Interviewer: The target is the SpoIIAA-like protein from Desulfobaculum bizertense: MIERIVLPQNSEALAFRICEKVTKEEYLDVVRPAAEEAFSGDKKIPLFIEVEPGTSFEVAALFEDSFVALKFHGKISRAAFVADEAWIKNTVSVVKTVLRIDAQTFPHEQRLDAIQWVTQ

The starting minibinder is: NPEKLYYIYVIAFNSPSMSEVLDIFEKMLEEEEEDEEIEEEAEELFREAFEKAMEEAEEILSQ

The two are predicted to dock like this:
């Protein structure tokens, strides 16, 4: 499930909470339209993604996620990932290096730190 | 399988096709130009890289 959320101190951030199972359809119905709207202007936008432990992903959803990241990488000011699983941290490290995005992973106990960091 | 997902990302993002896709989108952003035909070509290149990455990740994990 992908839910668009609003950060308490920054209404311009593009923010999502991800849990349970993520499908291609959810990326197309939730993430793609929100990204097209948020990145349509000239300003770079903060990105905040919270991934709950044990979330499963369809491989087709990975394709959509990666394509959105490629298309909009230049319009992201900072990206914060709240996640506890090691494979997510490792994936973020690869993607941030290739796309040259200022991205950081935070454990769930540091969720408020992630919000403060991504909005600076 | 989280390990498979990680390998797909590593393989796809380090492929020559992915570098080409990045160049296309960086040019579109720099020129502030939207071109549906060029974007469709970039998506096809990306799909090919991603499909190869899926096959390679499967081979690695099946050994």
């Amino acid at each position: 499930m992908i839910e668009r959320i609003v950060l308490p101190q920054n209404s311009e951030a593009l923010a999502f909470r991800i849990c349970e199972k993520v499908t291609k359809e959810e990326y197309l119905d939730v993430v793609r339209p929100a990204a097209e709207e948020a990145f349509s202007g000239d300003k770079k936008i903060p990105l905040f993604i919270e991934v709950e432990p044990g979330t499963s992903f369809e491989v087709a959803a990975l394709f959509e996620d990666s394509f959105v990241a490629l298309k909009f990488h230049g319009k992201i000011s900072r990206a914060a990932f709240v996640a506890d699983e090691a494979w997510i941290k490792n994936t973020v490290s690869v993607v941030k290096t290739v796309l040259r995005i200022d991205a950081q992973t935070f454990p769930h106990e540091q969720r408020l730190d992630a919000i403060q960091w991504v909005t600076q | 399988n989280p390990e498979k997902l990680y390998y797909i990302y590593v393989i796809a993002f380090n492929s020559p096709s992915m570098s080409e896709v990045l160049d296309i989108f960086e040019k579109m952003l720099e020129e502030e130009e939207e071109d549906e035909e060029i974007e469709e070509e970039a998506e096809e290149l990306f799909r090919e890289a991603f499909e190869k990455a899926m096959e390679e990740a499967e081979e690695i994990l099946s050994q």

Designer: Every structure and binding verdict here comes from computation, not from measurement.

Interviewer: The first round is P2M/L29E in the binder. P2 rests on the target's W87, and L29 on its G74 and K75. Do these swaps impair binding?

Designer: No, predicted binding is left intact, and the starting design remains the incumbent. M2 keeps W87 and adds the target's S56, while E29 keeps both partners. These positions seem tolerant.

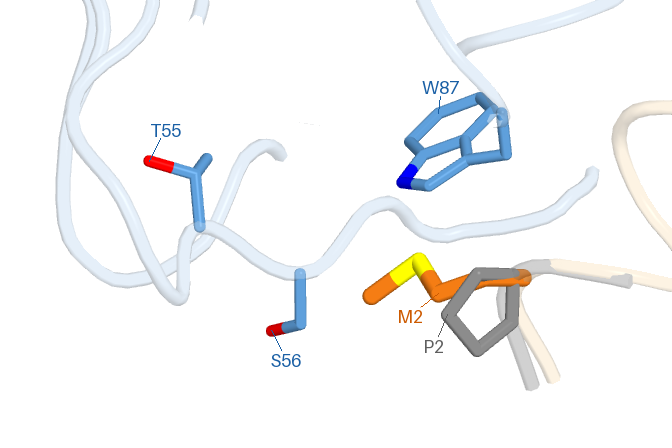
P2M near target T55, S56 and W87, with the old side chain gray, the new one orange and target residues blue, as in all close-ups. Dashes in these pictures mark polar contacts in a single prediction; some don't hold up in repeat predictions, and the text doesn't count them.

Interviewer: Does I8M/F13I/R47L hurt? I8 touches target V59, F13 lies against S66, V95, V98 and L99, and R47 meets F63.

Designer: Yes, it hurts predicted binding badly, leaving no reliable complex. Isoleucine may fill that greasy patch less well than a ring, but any of the swaps could be responsible.

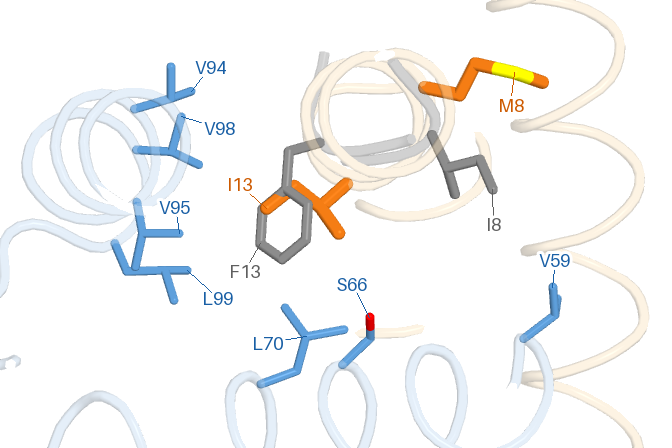
F13I and I8M with target V59, S66, V95, V98 and L99.

Interviewer: Is L5R/Y9L/R47I a downgrade? L5 contacts target F57, L62 and W87. Y9 touches L62, T91 and V95 and hydrogen-bonds to D65, and R47 leans on F63.

Designer: Yes, a steep predicted downgrade, with no credible placement. A charge among hydrophobic neighbors and the loss of Y9's hydrogen bond are both plausible costs.

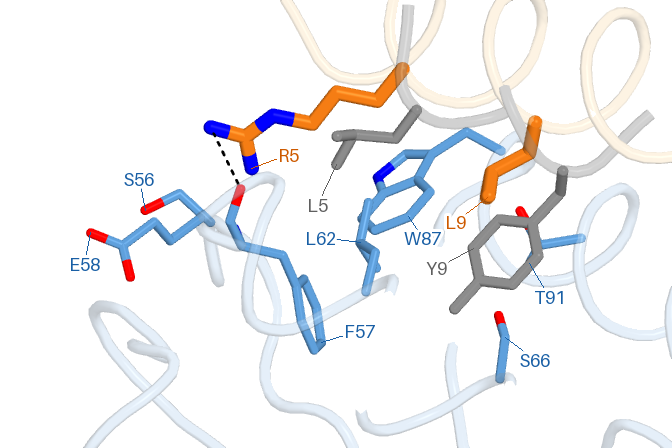
Y9L and L5R with target F57, L62, W87 and T91.

Interviewer: What happens to affinity with Y6F/E26D? Y6 sits on target N90 and T91. E26 touches and hydrogen-bonds to H73 and forms a salt bridge with R100.

Designer: Predicted affinity rises, and this becomes the incumbent. F6 keeps the same partners. D26 retains both polar links but no longer rests against H73, and binder F50 leaves target V59. The contacts don't explain the gain.

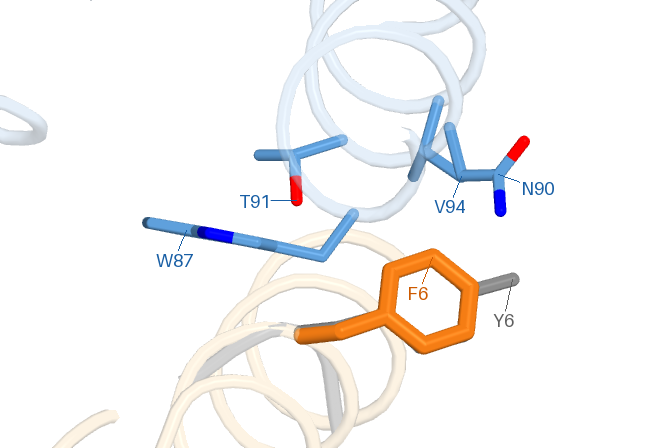
Y6F with target W87, N90, T91 and V94.

Interviewer: F25 lies against target F67, L70 and K71, and E43 against F67. Does F25Y/E43K impair binding?

Designer: Yes, modelled binding is severely impaired, and no dependable pose emerges. The added hydroxyl might fit poorly, or the reversed charge might be unwelcome near the target's K71.

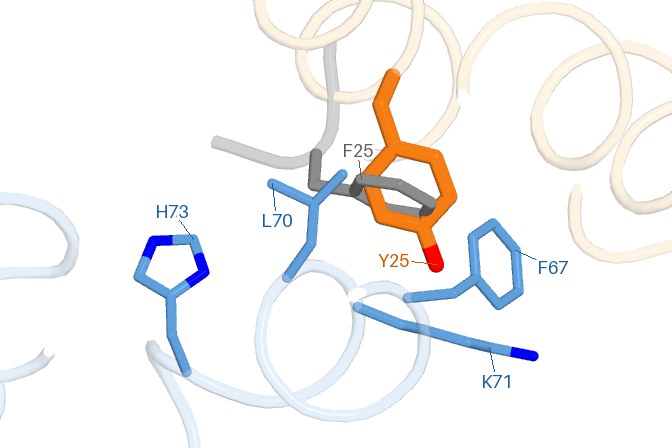
F25Y with target F67, L70, K71 and H73.

Interviewer: Now F25Y/I38A, where I38 has no consistent target contact. Does that hurt?

Designer: No, predicted binding is essentially unchanged, so the incumbent stays. Y25 keeps target L70 and K71 but loses F67. Since tyrosine can be tolerated here, E43K is the likelier culprit in the previous round.

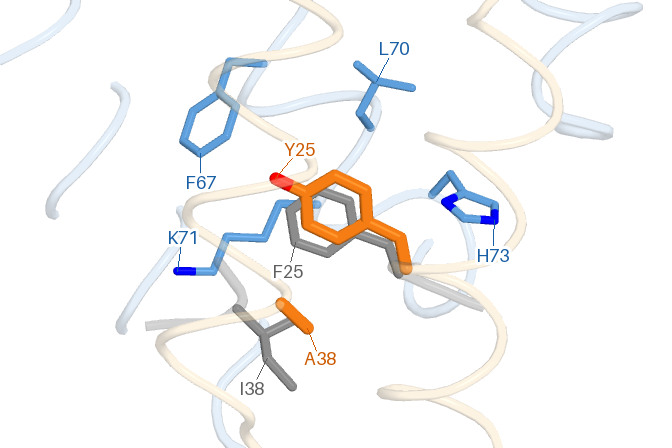
F25Y and I38A, with target F67, L70, K71 and H73.

Interviewer: Should Y9R/F46Y count as a downgrade? Y9 hydrogen-bonds to target D65, and F46 nestles among F63, S66, F67 and L70.

Designer: No, it is computed to be a lateral move, and isn't kept. R9 forms a salt bridge with D65 and a hydrogen bond to S66. Y46 retains its neighbors and also bonds to S66. Arginine may simply offer D65 another suitable polar partner.

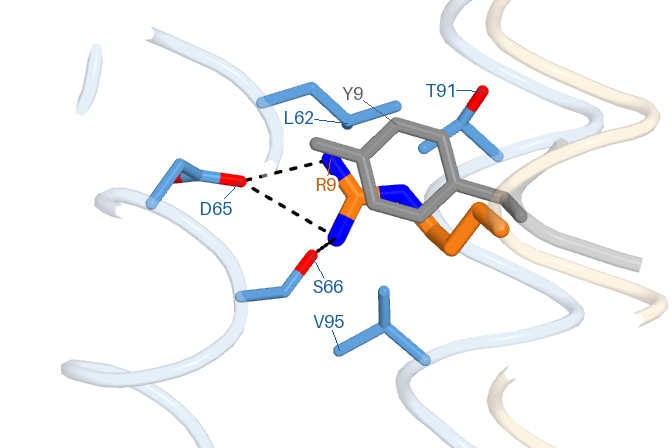
Y9R with target L62, D65, S66, T91 and V95.

Interviewer: What does L22N/F46V do to affinity? In the incumbent, L22 touches target L70, H73, V98 and L99, and F46 spans F63, S66, F67 and L70.

Designer: Expected affinity falls sharply, with no trustworthy complex. Both swaps remove hydrophobic surface around L70, which probably leaves it poorly covered.

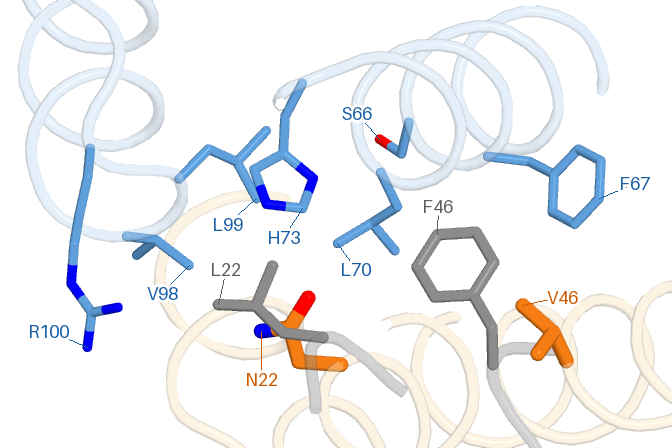
L22N and F46V with target F67, L70, H73, V98 and L99.

Interviewer: Does F13V/E43Q impair binding? F13 covers the target's V95, V98 and L99 patch, and E43 meets F67.

Designer: Yes, heavily in the prediction, which finds no convincing pose. Valine may be too short for that patch, though E43's lost charge could matter too.

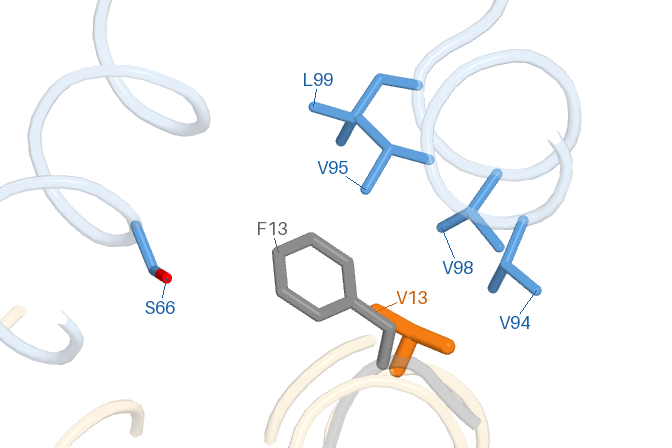
F13V with target S66, V95, V98 and L99.

Interviewer: Does L5M/F46Y hurt? L5 lies on target F57, L62 and W87, and F46 on the stretch from F63 to L70.

Designer: Yes, it hurts predicted binding. M5 trades F57 for V59, and Y46 hydrogen-bonds to the backbone of F63 and F67. Binder Y9 switches its hydrogen bonding from target D65 to S66 and the L62 backbone, while binder L22 leaves target L70. Those shifts may outweigh the new bonds.

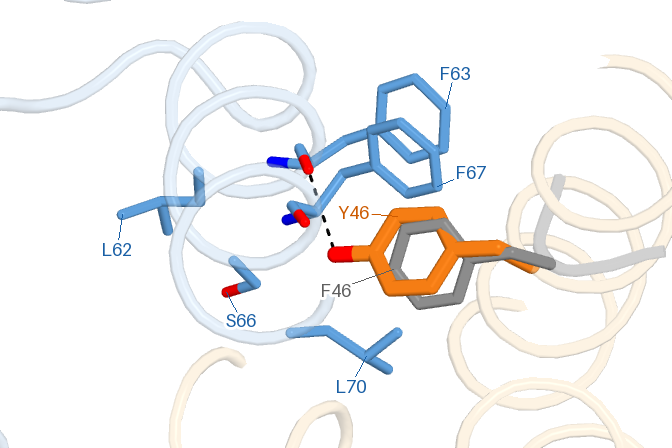
F46Y with target L62, F63, S66, F67 and L70.

Interviewer: Is F13H/E39L/R47Y a downgrade? F13 covers the hydrophobic patch, E39 forms salt bridges with target R32 and K71, and R47 touches F63.

Designer: Yes, a large predicted downgrade, without a reliable binding mode. Histidine is rather polar for that patch, and leucine cannot form salt bridges, but the blame can't be apportioned.

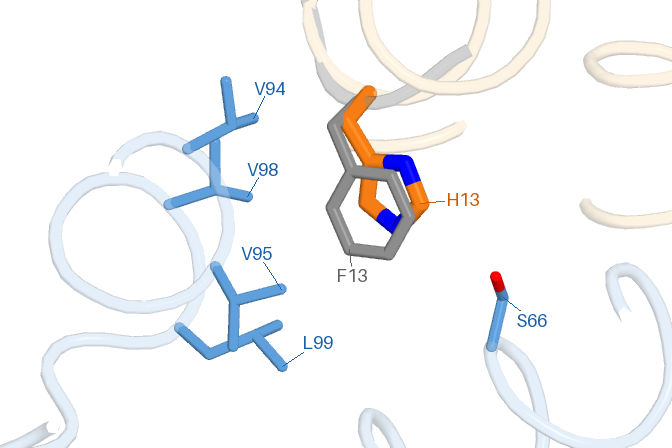
F13H with target S66, V95, V98 and L99.

Interviewer: How does affinity respond to F46I/F50Y? Both original rings touch target F63, with F46 also reaching S66, F67 and L70, and F50 reaching L62.

Designer: Predicted affinity plunges, and the binder's placement is uncertain. Branched isoleucine may be a poor substitute for a flat ring, and Y50 could push a hydroxyl into greasy surroundings.

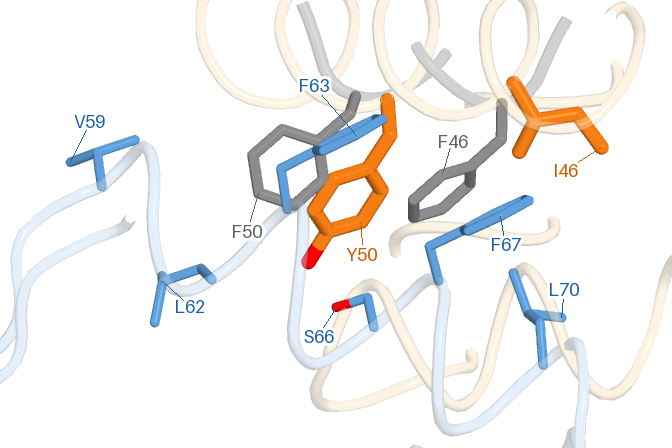
F46I and F50Y laid onto the earlier design's pose, with target L62, F63, F67 and L70.

Interviewer: P2 rests on target W87, and F50 on L62 and F63. Does P2K/F50T impair binding?

Designer: Yes, modelled binding is impaired. K2 keeps W87 and gains a salt bridge with target E85, but T50 reaches only F63. Binder Y9 also loses its bond to target D65, and binder R47 leaves F63. The new charge pair may not repay the lost packing.

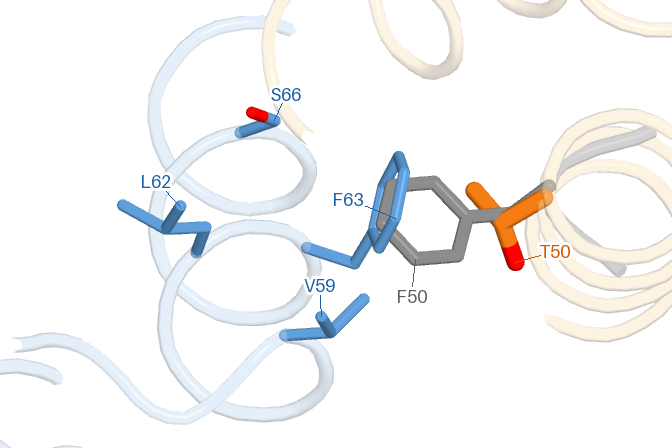
F50T with target V59, L62, F63 and S66.

Interviewer: Does F46A/F50L hurt, given that both phenylalanines lie against the target helix carrying F63?

Designer: Yes, predicted binding suffers greatly, and no firm pose is found. Removing both rings probably leaves too little surface against that helix.

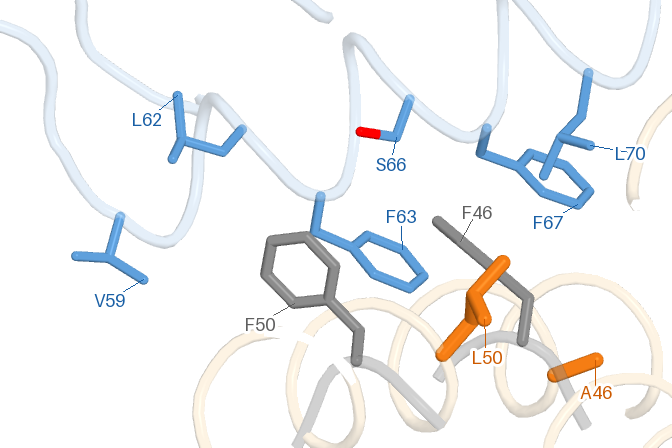
F46A and F50L laid onto the earlier design's pose, with target L62, F63, F67 and L70.

Interviewer: Is F25Q/D26E a downgrade? F25 contacts target F67, L70 and K71, while D26 bonds to H73 and R100.

Designer: Yes, a major predicted downgrade, with no credible complex. Glutamate at 26 made both links in the starting design, so losing the ring at 25 is the stronger suspect.

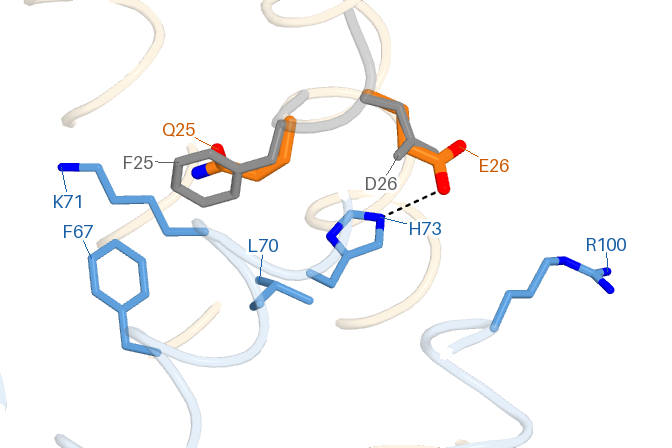
F25Q and D26E with target F67, L70, K71, H73 and R100.

Interviewer: What happens to affinity with N14V/F50S? N14 only grazes target V94, and F50 lies on L62 and F63.

Designer: Computed affinity drops steeply, and the pose is unresolved. Small, polar serine probably leaves L62 and F63 uncovered, although N14V may contribute.

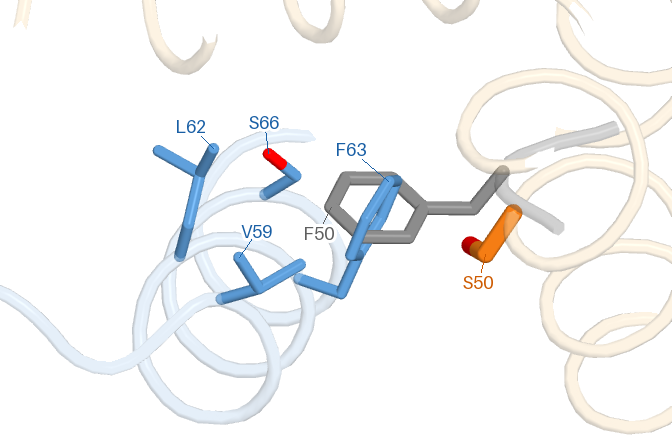
F50S with target V59, L62, F63 and S66.

Interviewer: Does M18F/L22D/D26S impair binding? M18 touches target L70, L22 touches L70, H73, V98 and L99, and D26 bonds to H73 and R100.

Designer: Yes, predicted binding weakens. F18 extends to V98 and L99, and D22 takes over the R100 salt bridge, but S26 only brushes its old partners. Like charges also approach: binder E43 nears target E64, and binder R47 nears target K24. The replacements seem to compensate only partly.

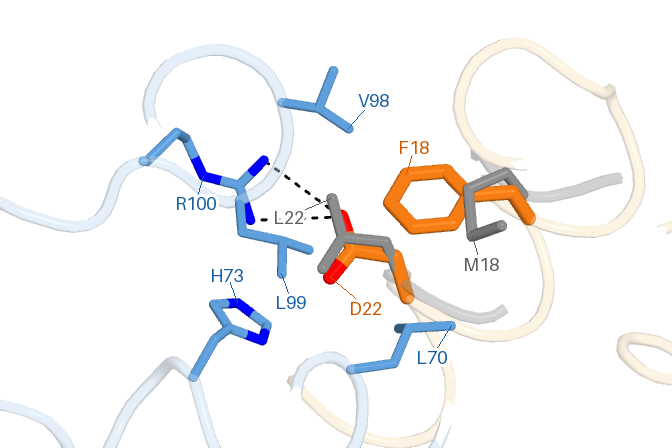
L22D and M18F with target L70, H73, V98, L99 and R100.

Interviewer: Does L5N/F13Y/F46H hurt? L5 touches target F57, L62 and W87. F13 and F46 both contact S66, alongside their hydrophobic neighbors.

Designer: No, it helps predicted binding greatly and becomes the incumbent. N5 keeps L62 and W87. Y13 retains the hydrophobic patch, adds L70 and hydrogen-bonds to S66's side chain and backbone. H46 keeps its neighbors and bonds to S66 and the F67 backbone. Rings that both pack and hydrogen-bond may suit this partly polar surface, though no swap can be credited alone.

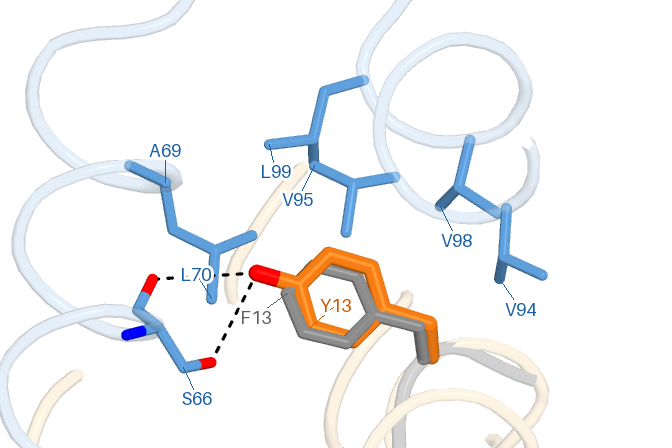
F13Y with target S66, L70, V95, V98 and L99.

Interviewer: Is Y13F/M54L a downgrade? Y13 has those hydrogen bonds to target S66, and M54 touches V59.

Designer: No, a predicted upgrade, and it is kept. F13 gives up the bonds but packs against S66, L70, V95, V98 and L99. L54 stays on V59, which binder F50 regains. The hydroxyl at 13 therefore looks dispensable, and better packing around V59 may contribute.

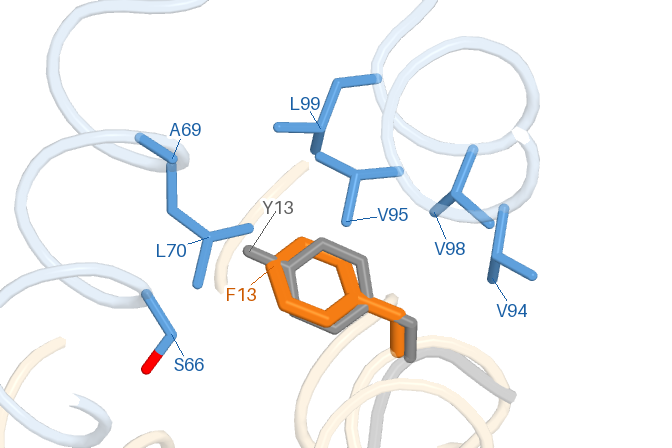
Y13F with target S66, L70, V95, V98 and L99.

Interviewer: Which design comes out best overall?

Designer: That one, carrying L5N/Y6F/E26D/F46H/M54L. It has a confidently modelled interface and is predicted to bind far better than the start: NPEKNFYIYVIAFNSPSMSEVLDIFDKMLEEEEEDEEIEEEAEELHREAFEKALEEAEEILSQ

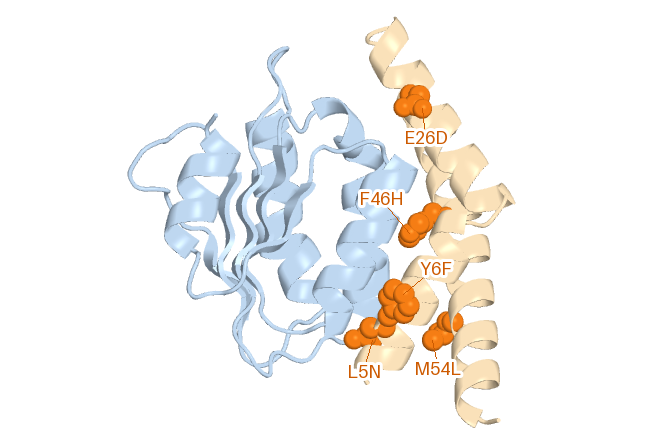
The whole final complex, with the target pale blue, the binder pale orange and side chains that differ from the start as orange spheres.

Interviewer: What does this target want from a binder?

Designer: The predictions favor rings along the target's exposed helical surface. That means phenylalanine or tyrosine at binder position 13 over V95, V98 and L99, either of those at 25 against L70 and K71, and phenylalanine at 50 on L62 and F63. Position 46 also suits a ring, and the best design uses histidine, which hydrogen-bonds to S66 and the F67 backbone. Leucines at 22 and 54 complete the packing, with F6 on target N90 and T91 and N5 on L62 and W87.

They also favor a polar partner at 9 for target D65, and acids at 26 for H73 and R100 and at 39 for R32 and K71. Positions 2 and 29 look more forgiving.

The changes to avoid are small or aliphatic replacements for the rings at 13, 46 and 50, histidine at 13, glutamine at 25, polar residues at 22, and replacing E43 or R47. Each came bundled with other swaps, so these warnings are inferences from designs predicted to bind less well.